Mutating an antibody Fv against a fungal thioredoxin-like protein

The target was thioredoxin-like protein 4A from Colletotrichum, or possibly one domain of it.

Target sequence: MGSIVIPHLNSGWHVDQAILSEEERLVVIRFGRDADPSCMQQDEVLYRISERVKNFAVIYVCDIDQVPDFNQMYELYDPCTIMFFFRNKHMMVDFGTGNNNKVRRRHNPS

Starting Fv: VH: QVQLVESGGGVVQPGRSLRLSCAASGFKIKKSLIHWVRQAPGKGLEWVALISGLWDRKYYADSVKGRFTISRDNSKNTVYLQVNTLRAEDTALYYCARFKFTKPDTPIPGGFYWGQGTLVTVSS VL: QSVLTQPPSVSAAPGQMVTISCSGSSSNSGNQAFSWYQHLPGTAPKLLIYDNNKRPSGIPDRFSGSKSGTSVTLGITGLQTGDEADYYCGTDGNKDQPYVFGGGTKLTVL

In silico complex, binder last:
């Protein structure tokens, strides 16, 4: 299963570290639950592409129950949400539908 | 060249306060996680506190919760540890530390690079 | 504060090999990334191993790390008297204690 092999971010500070550590690569984080069927489907796609894109992106998963820190902030109410961060900011990406995928460049506070 | 320099330690009586500083150079603290770690005489390393450059997430060891406050000043590229209501068991060498980043900027979790430390001695 | 279990001391003669174990709770599964630190008296701790088995630049290959489940091992071959130090393992903790160190192992080179 892709969910088993993709690196997990186990706390709010692990998420912060992952985002802050990348200056030139896209940080991709799947928020949800490993056992959710839609997360499992997304994680298989993420896993298949992970080696091909490793020079451009790094991919993580994060459990929204174990790490609730972002749920209200990013409105993580869907069972599976994929977010994209670049240079410490989440990115807004239009996939031609204007919905479902949350990408924002994260503005640093202070 | 990445460098961390701690300061602000000294000898104080129990119940008093100090402000420790961790001045960073060669990187931006707003893009980093900065930890404080201490070592009491004859004891091992003890994690104390963490501040994230993102959203000022702050974490404290149980032994210091409610007494210590971590903060930062991005304009001075400096992290602070306010150590209040000091006790004898807080006597220690206090280090600030940063997680390692590999070149070319690939993150590697779980590793620290350390400053030289600042000594806090709590005695009556 | 949680502490990873290490033997309090180990010893061996110059030129020999020693291993130092480090173990803890398995609550975070096999995804834990362990580090090892050398602490010589009067100096700052020095990172020897990160990500279980990787060496930073400047660390000789006679220092090695390995991981099996929730247990990790630091290996030091070709012991030198200058290796006499305290050795600590460390890893990411949980949301309430983001980092945890082992209790430390004193290495004596006889």
């Amino acid at each position: 299963m892709g969910s088993i092999v993709i690196p997990h971010l186990n706390s709010g500070w692990h998420v912060d570290q992952a985002i802050l550590s990348e200056e030139e690569r896209l940080v991709v984080i799947r928020f949800g639950r490993d056992a959710d069927p839609s997360c499992m489907q997304q994680d298989e796609v993420l896993y298949r592409i992970s080696e091909r894109v490793k020079n451009f992106a790094v991919i993580y998963v994060c459990d929204i129950d174990q790490v609730p820190d972002f749920n209200q902030m990013y409105e993580l109410y869907d069972p599976c949400t994929i977010m994209f961060f670049f240079r410490n900011k989440h990115m807004m990406v239009d996939f031609g539908t204007g919905n479902n995928n949350k990408v924002r460049r994260r503005h640093n506070p202070s | 060249q990445v460098q961390l320099v701690e300061s602000g330690g000294g000898v104080v009586q129990p119940g008093r306060s100090l402000r420790l500083s961790c001045a960073a150079s060669g990187f931006k603290i707003k893009k980093s996680l900065i930890h404080w770690v201490r070592q009491a005489p004859g004891k091992g390393l003890e994690w104390v506190a963490l501040i994230s450059g993102l959203w000022d997430r702050k974490y404290y060891a149980d032994s210091v919760k409610g007494r210590f406050t971590i903060s930062r000043d991005n304009s001075k590229n400096t992290v602070y540890l306010q150590v209040n209501t000091l006790r004898a068991e807080d006597t220690a060498l206090y280090y600030c530390a940063r997680f390692k980043f590999t070149k070319p900027d690939t993150p590697i979790p779980g590793g620290f690079y350390w400053g030289q430390g600042t000594l806090v001695t709590v005695s009556s | 504060q949680s502490v990873l279990t290490q033997p309090p001391s180990v010893s061996a003669a110059p030129g020999q090999m020693v291993t130092i174990s480090c173990s803890g709770s398995s609550s975070n599964s096999g995804n834990q990334a362990f580090s090892w630190y050398q602490h010589l008296p009067g100096t700052a701790p020095k990172l020897l191993i990160y990500d279980n088995n990787k060496r930073p630049s400047g660390i000789p290959d006679r220092f090695s790390g390995s991981k099996s489940g929730t247990s990790v091992t630091l290996g030091i071959t070709g012991l030198q008297t200058g290796d006499e130090a305290d050795y600590y393992c460390g890893t990411d903790g949980n949301k309430d204690q983001p980092y945890v160190f082992g209790g430390g192992t004193k290495l004596t080179v006889l």

The site centred on a helical stretch bearing W13, H14, D16, Q17, I19, L20 and S21, flanked by S11, Q66, D69, F70, M73 and N88. Antibody residues are labelled VH or VL and numbered sequentially along each chain; unlabelled residues belong to the target. All structures and effects described here were computed, so real binding may differ. Each round mutated the best design so far, called the template, and was compared with it.

1. The first mutation, VH P107G in CDR-H3, was predicted to make the Fv bind more tightly, and it entered the template. The proline had only grazed Y60, and the glycine made no lasting contact. Elsewhere, the backbone of VH G53 and VH L54 gained hydrogen bonds to D16, and VH K31 settled against L20, while VH R57 lost its salt bridge to D16 and VL D92 left W13. The benefit was probably indirect, with a more flexible loop perhaps letting the rest of the Fv seat better.

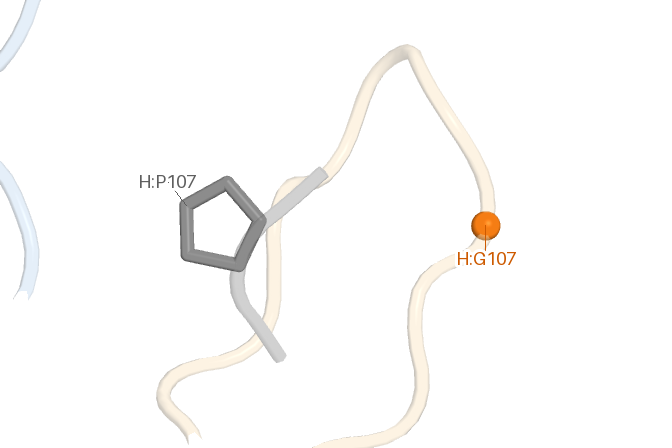
VH P107G, with the old binder laid onto the new pose and no target residue near enough to draw; in close-ups the old side chain is gray, the new one orange and target residues blue. Only one of the repeated predictions is pictured each time, with dashes for its possible hydrogen bonds; the text goes by what most predictions agree on, which may be fewer bonds.

2. With VH G53I and VH K103R together, predicted binding was far weaker, and the template was kept. The variant could not be placed reliably on the target. VH G53 had hydrogen-bonded to D16 through its backbone, in a CDR-H2 turn that may not tolerate a branched side chain. VH K103 had touched S21, bonded to its backbone and formed a salt bridge with E22, close to the like charge of R25. Arginine kept the charge but altered its shape and reach, so either mutation could have been responsible.

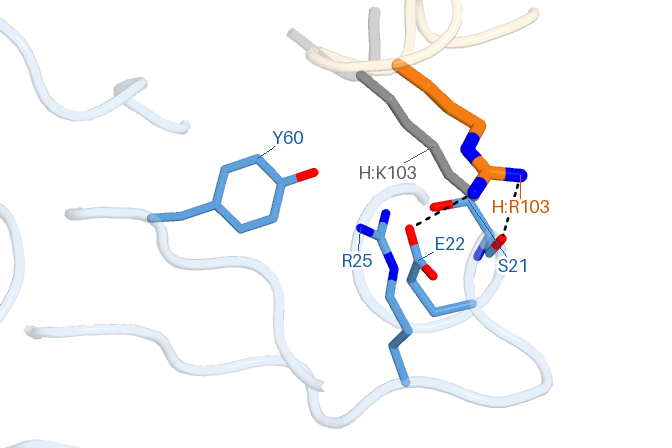
VH K103R, shown with target S21, E22, R25 and Y60.

3. The pair VH L33R and VH L54V was also predicted to bind much more weakly, and was discarded. No dependable pose emerged. VH L33 had rested against W13 and Q17, where arginine would have put a charge into a largely enclosed position. VH L54 had covered D16, I19 and L20 while its backbone bonded to D16, and the shorter valine may have fallen short of that surface. The two effects could not be separated.

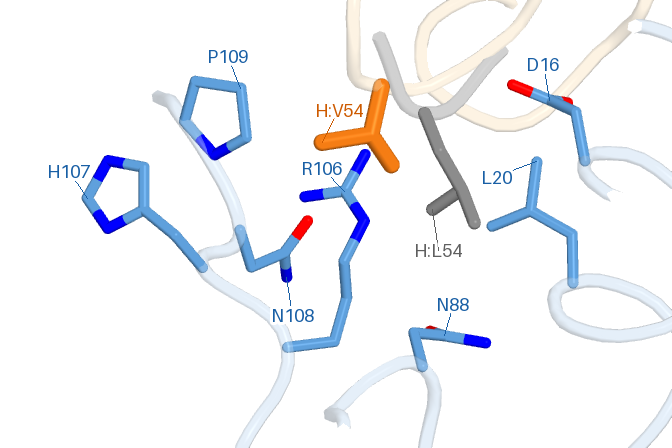
VH L54V laid onto the earlier design's pose, with target D16, L20 and N88 among the residues drawn.

4. VH L33F, made alone, gave far weaker predicted binding and left the template unchanged. The leucine's contacts with W13 and Q17 gave way to an uncertain pose. Phenylalanine preserved the hydrophobic character, so the larger, rigid ring may have fitted poorly among the neighbouring residues as they then stood.

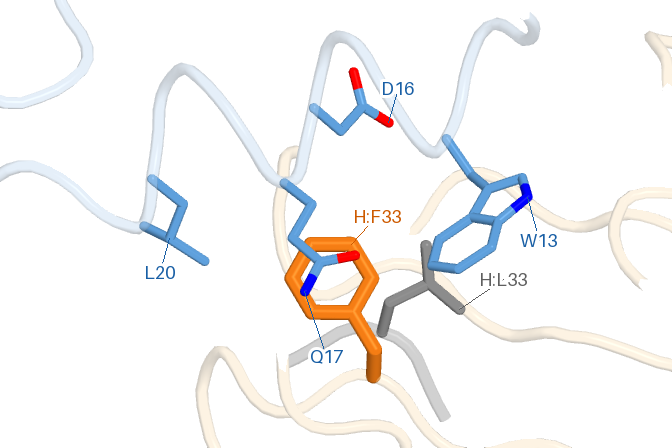
VH L33F, shown with target W13, D16, Q17 and L20.

5. When VH L33F was combined with VH S52T, the Fv was predicted to bind more tightly, and both mutations were carried forward. The pose shifted, and the ring lay along D16, Q17 and L20. VH T52 kept the serine's contact and hydrogen bond with D16 and also reached W13, which the residue at VH 33 no longer touched. VH R57 and VH Y59 gave up hydrogen bonds to D69, the former for a salt bridge to it and the latter for a bond to the W13 backbone. VL D92 returned to W13 as VH L50 left it. Comparison with round 4 showed that the phenylalanine depended on the threonine, whose extra methyl group may have supported the new pose. VH S52T was never tested alone.

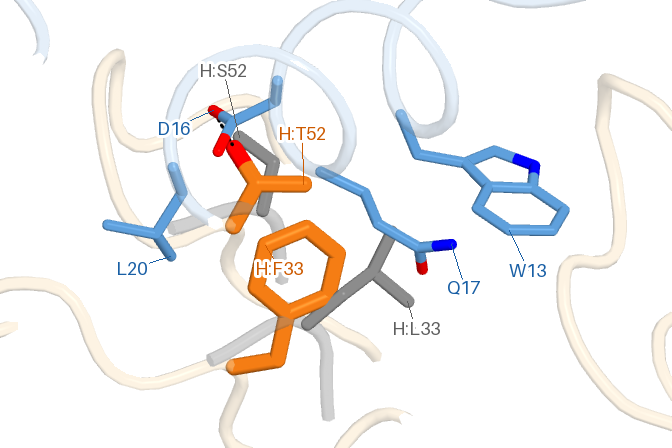
VH L33F and VH S52T, shown with target W13, D16, Q17 and L20.

6. VH F33W led to a steep fall in predicted binding and was not retained. The phenylalanine had fitted against D16, Q17 and L20, whereas the tryptophan variant had no well-defined placement. The double ring was probably too large for the space beside the helix.

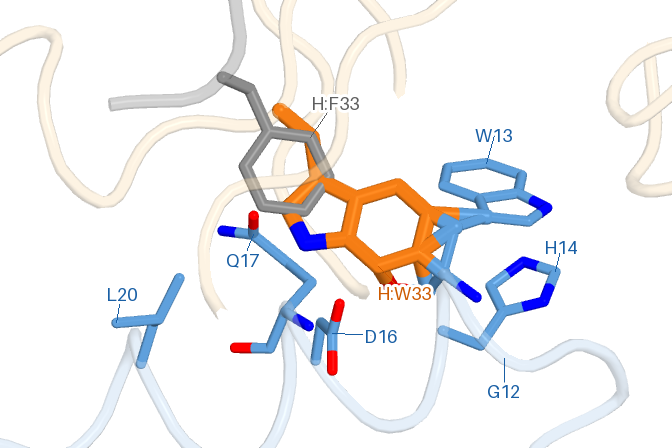
VH F33W, with target W13, D16, Q17 and L20 among the residues drawn.

7. Tighter binding was predicted for VL D92E, in CDR-L3, and this variant became the template. The aspartate had touched only W13. Glutamate kept that contact and added a hydrogen bond to H14. Since the charge was unchanged, the likely explanation was reach, with an extra methylene bringing the carboxylate within range of the histidine.

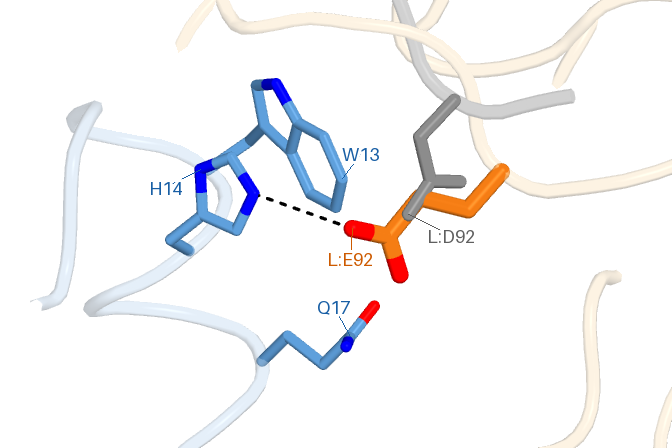
VL D92E, shown with target W13, H14 and Q17.

8. VL S29F, in CDR-L1, left predicted binding essentially unchanged, so the template stood. Neither serine nor phenylalanine made a persistent contact with the target, and the added hydrophobic surface apparently had nothing to cover.

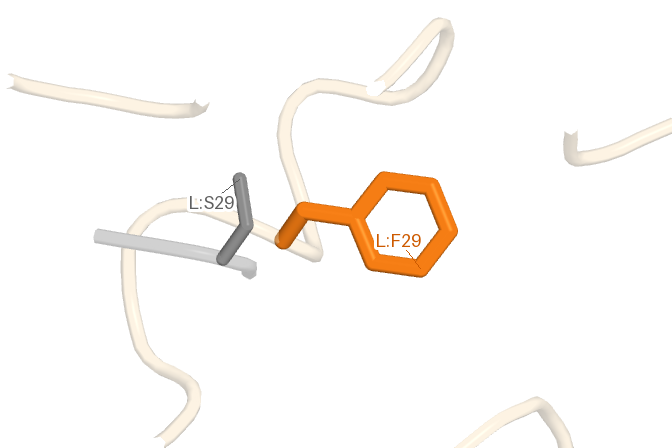
VL S29F, with no target residue near enough to draw.

9. An Fv carrying VH K31W and VH D56V was predicted to bind more weakly and was set aside. Tryptophan lay against L20 as the lysine had, and valine, like the aspartate before it, only brushed D16. VH F33 gained contact with W13 and VH W55 with F85, but the backbone of VH G53 lost its hydrogen bond to D16. That loss may have outweighed the extra nonpolar contact, although it could not be assigned to either mutation.

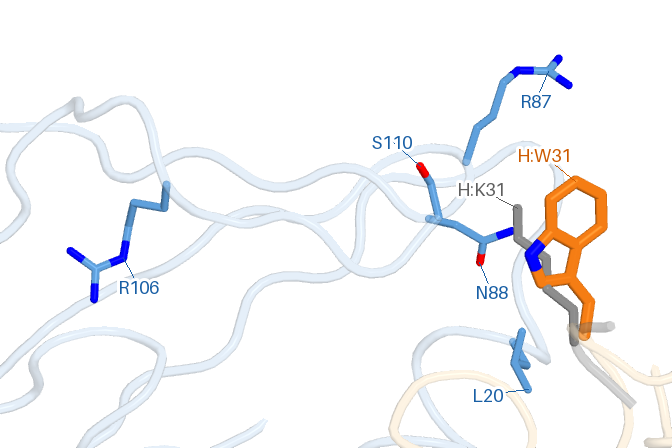
VH K31W, with target L20, R87 and N88 among the residues drawn.

10. The single mutation VH K31L weakened predicted binding greatly, and the lysine stayed. Leucine made only glancing contact with L20 and N88, where lysine had lain firmly against L20. The backbone hydrogen bonds from VH G53, VH L54 and VH W55 to D16 all disappeared. A new salt bridge from VH R57 to D16 and contact between VH F33 and W13 did not compensate. Both hydrophobic replacements at VH 31 thus coincided with a loosened hold on D16, suggesting that the long, polar-tipped lysine helped keep CDR-H2 in position.

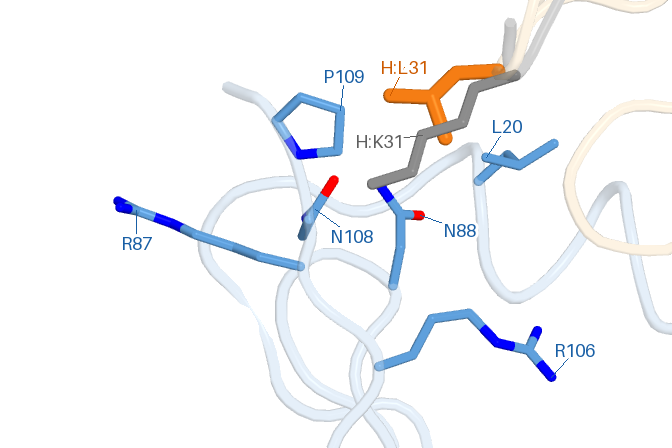
VH K31L, with target L20, R87 and N88 among the residues drawn.

11. VH W55F together with VL N94S was predicted to bind more tightly, and the pair joined the template. The tryptophan had spread over V15, D16, I19, F70, M73, Y74 and R106. Phenylalanine kept to D16, I19, F70 and M73 and preserved the backbone hydrogen bond to D16. VL N94 had made a backbone hydrogen bond with W13, which the serine merely skimmed. The shrinking contacts did not explain the gain. The smaller ring may have fitted the hydrophobic patch with less strain, but neither mutation was tested separately.

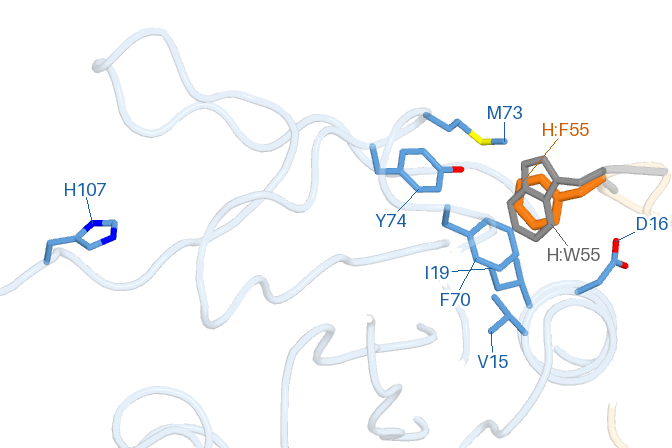
VH W55F, with target D16, I19, F70, M73 and Y74 among the residues drawn.

12. For VH F33Y with VL K95R, the prediction was much weaker binding, and neither was adopted. The pose became unreliable. Tyrosine added a hydroxyl to the ring that had lain against D16, Q17 and L20, and crowding there would agree with round 6. However, VL K95 had touched S11, made a backbone hydrogen bond with W13 and bonded to the backbone of Q66, so the bulkier arginine could also have done the damage.

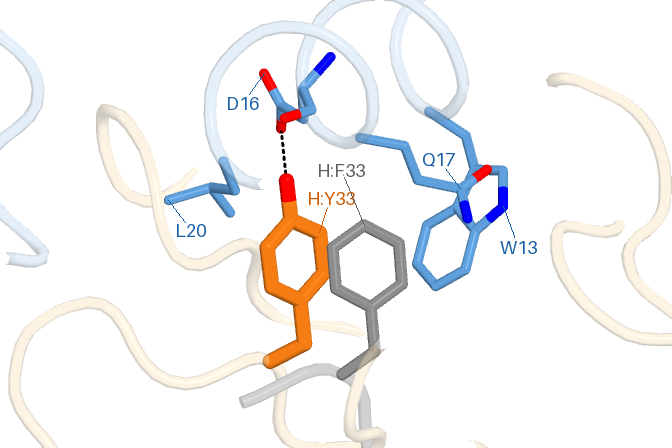
VH F33Y, shown with target W13, D16, Q17 and L20.

13. Combining VL K95E and VL P98S gave an Fv predicted to bind more weakly, and the template was retained. Glutamate still touched S11, but it lost the lysine's hydrogen bonds with W13 and Q66 and brought a negative charge close to D69. Serine remained against W13 as the proline had, and VH L50 regained contact there. Lost bonds and repulsion made the charge reversal the likelier cause, though removing the rigid proline may have contributed.

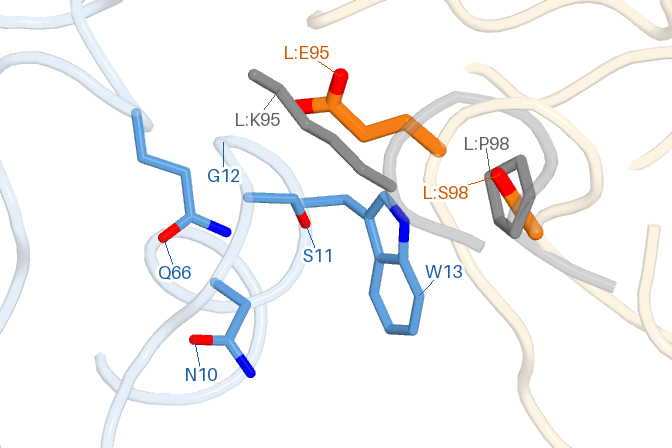
VL K95E and VL P98S, shown with target N10, S11, G12, W13 and Q66.

14. VH G110Y, in CDR-H3, made no appreciable difference to predicted binding and was not carried forward. Neither residue engaged the target steadily. Elsewhere, VH L54 gained contact with L20, and VH R57 exchanged its salt bridge to D69 for a bond to that residue's backbone and contact with F70. VL K95 lost its backbone hydrogen bond with W13. These changes appeared to cancel.

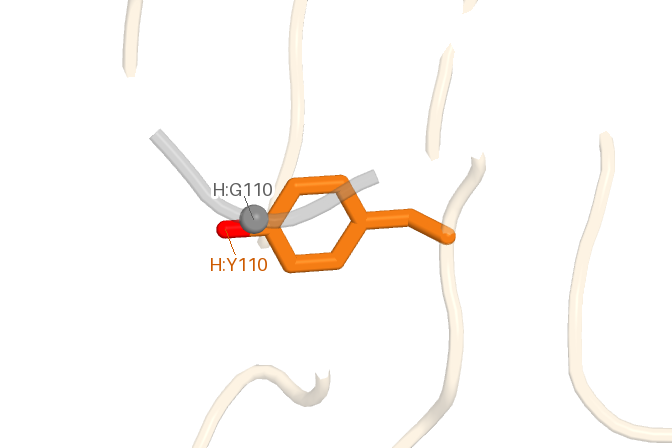
VH G110Y, with the old binder laid onto the new pose and no target residue near enough to draw.

The best design was the template from round 11, carrying VH L33F, S52T, W55F and P107G with VL D92E and N94S. It was predicted to bind far more tightly than the starting Fv, and its interface was modelled with confidence.

Final Fv: VH: QVQLVESGGGVVQPGRSLRLSCAASGFKIKKSFIHWVRQAPGKGLEWVALITGLFDRKYYADSVKGRFTISRDNSKNTVYLQVNTLRAEDTALYYCARFKFTKPDTGIPGGFYWGQGTLVTVSS VL: QSVLTQPPSVSAAPGQMVTISCSGSSSNSGNQAFSWYQHLPGTAPKLLIYDNNKRPSGIPDRFSGSKSGTSVTLGITGLQTGDEADYYCGTEGSKDQPYVFGGGTKLTVL

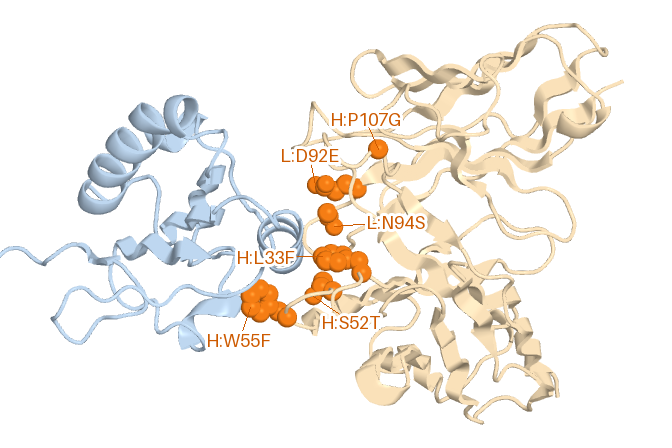
The whole final complex, with the target pale blue, the binder pale orange and side chains that differ from the start as orange spheres.

Overall, the predictions favored a binder that gripped D16 and enclosed W13. D16 was held by the hydroxyl of VH T52 and the backbone of VH G53, L54 and F55, while W13 was surrounded by VH T52, VH Y59, VL E92 and VL P98. Medium-sized hydrophobic side chains suited the adjoining surface: phenylalanine at VH 33 along Q17 and L20, provided threonine occupied VH 52, leucine at VH 54 against I19, and phenylalanine at VH 55 over I19, F70 and M73. At the rim, the predictions favored long polar side chains, with VL E92 reaching H14, VH R57 pairing with D69, VL K95 bonding to the Q66 backbone, and VH K31 crossing L20 to N88. They argued against rings larger than phenylalanine at VH 33, hydrophobic replacements at VH 31, negative charge near D69 and changes that loosened the backbone's hold on D16, although several of these lessons rested partly or wholly on paired mutations. Aromatic residues added away from the interface brought no predicted benefit.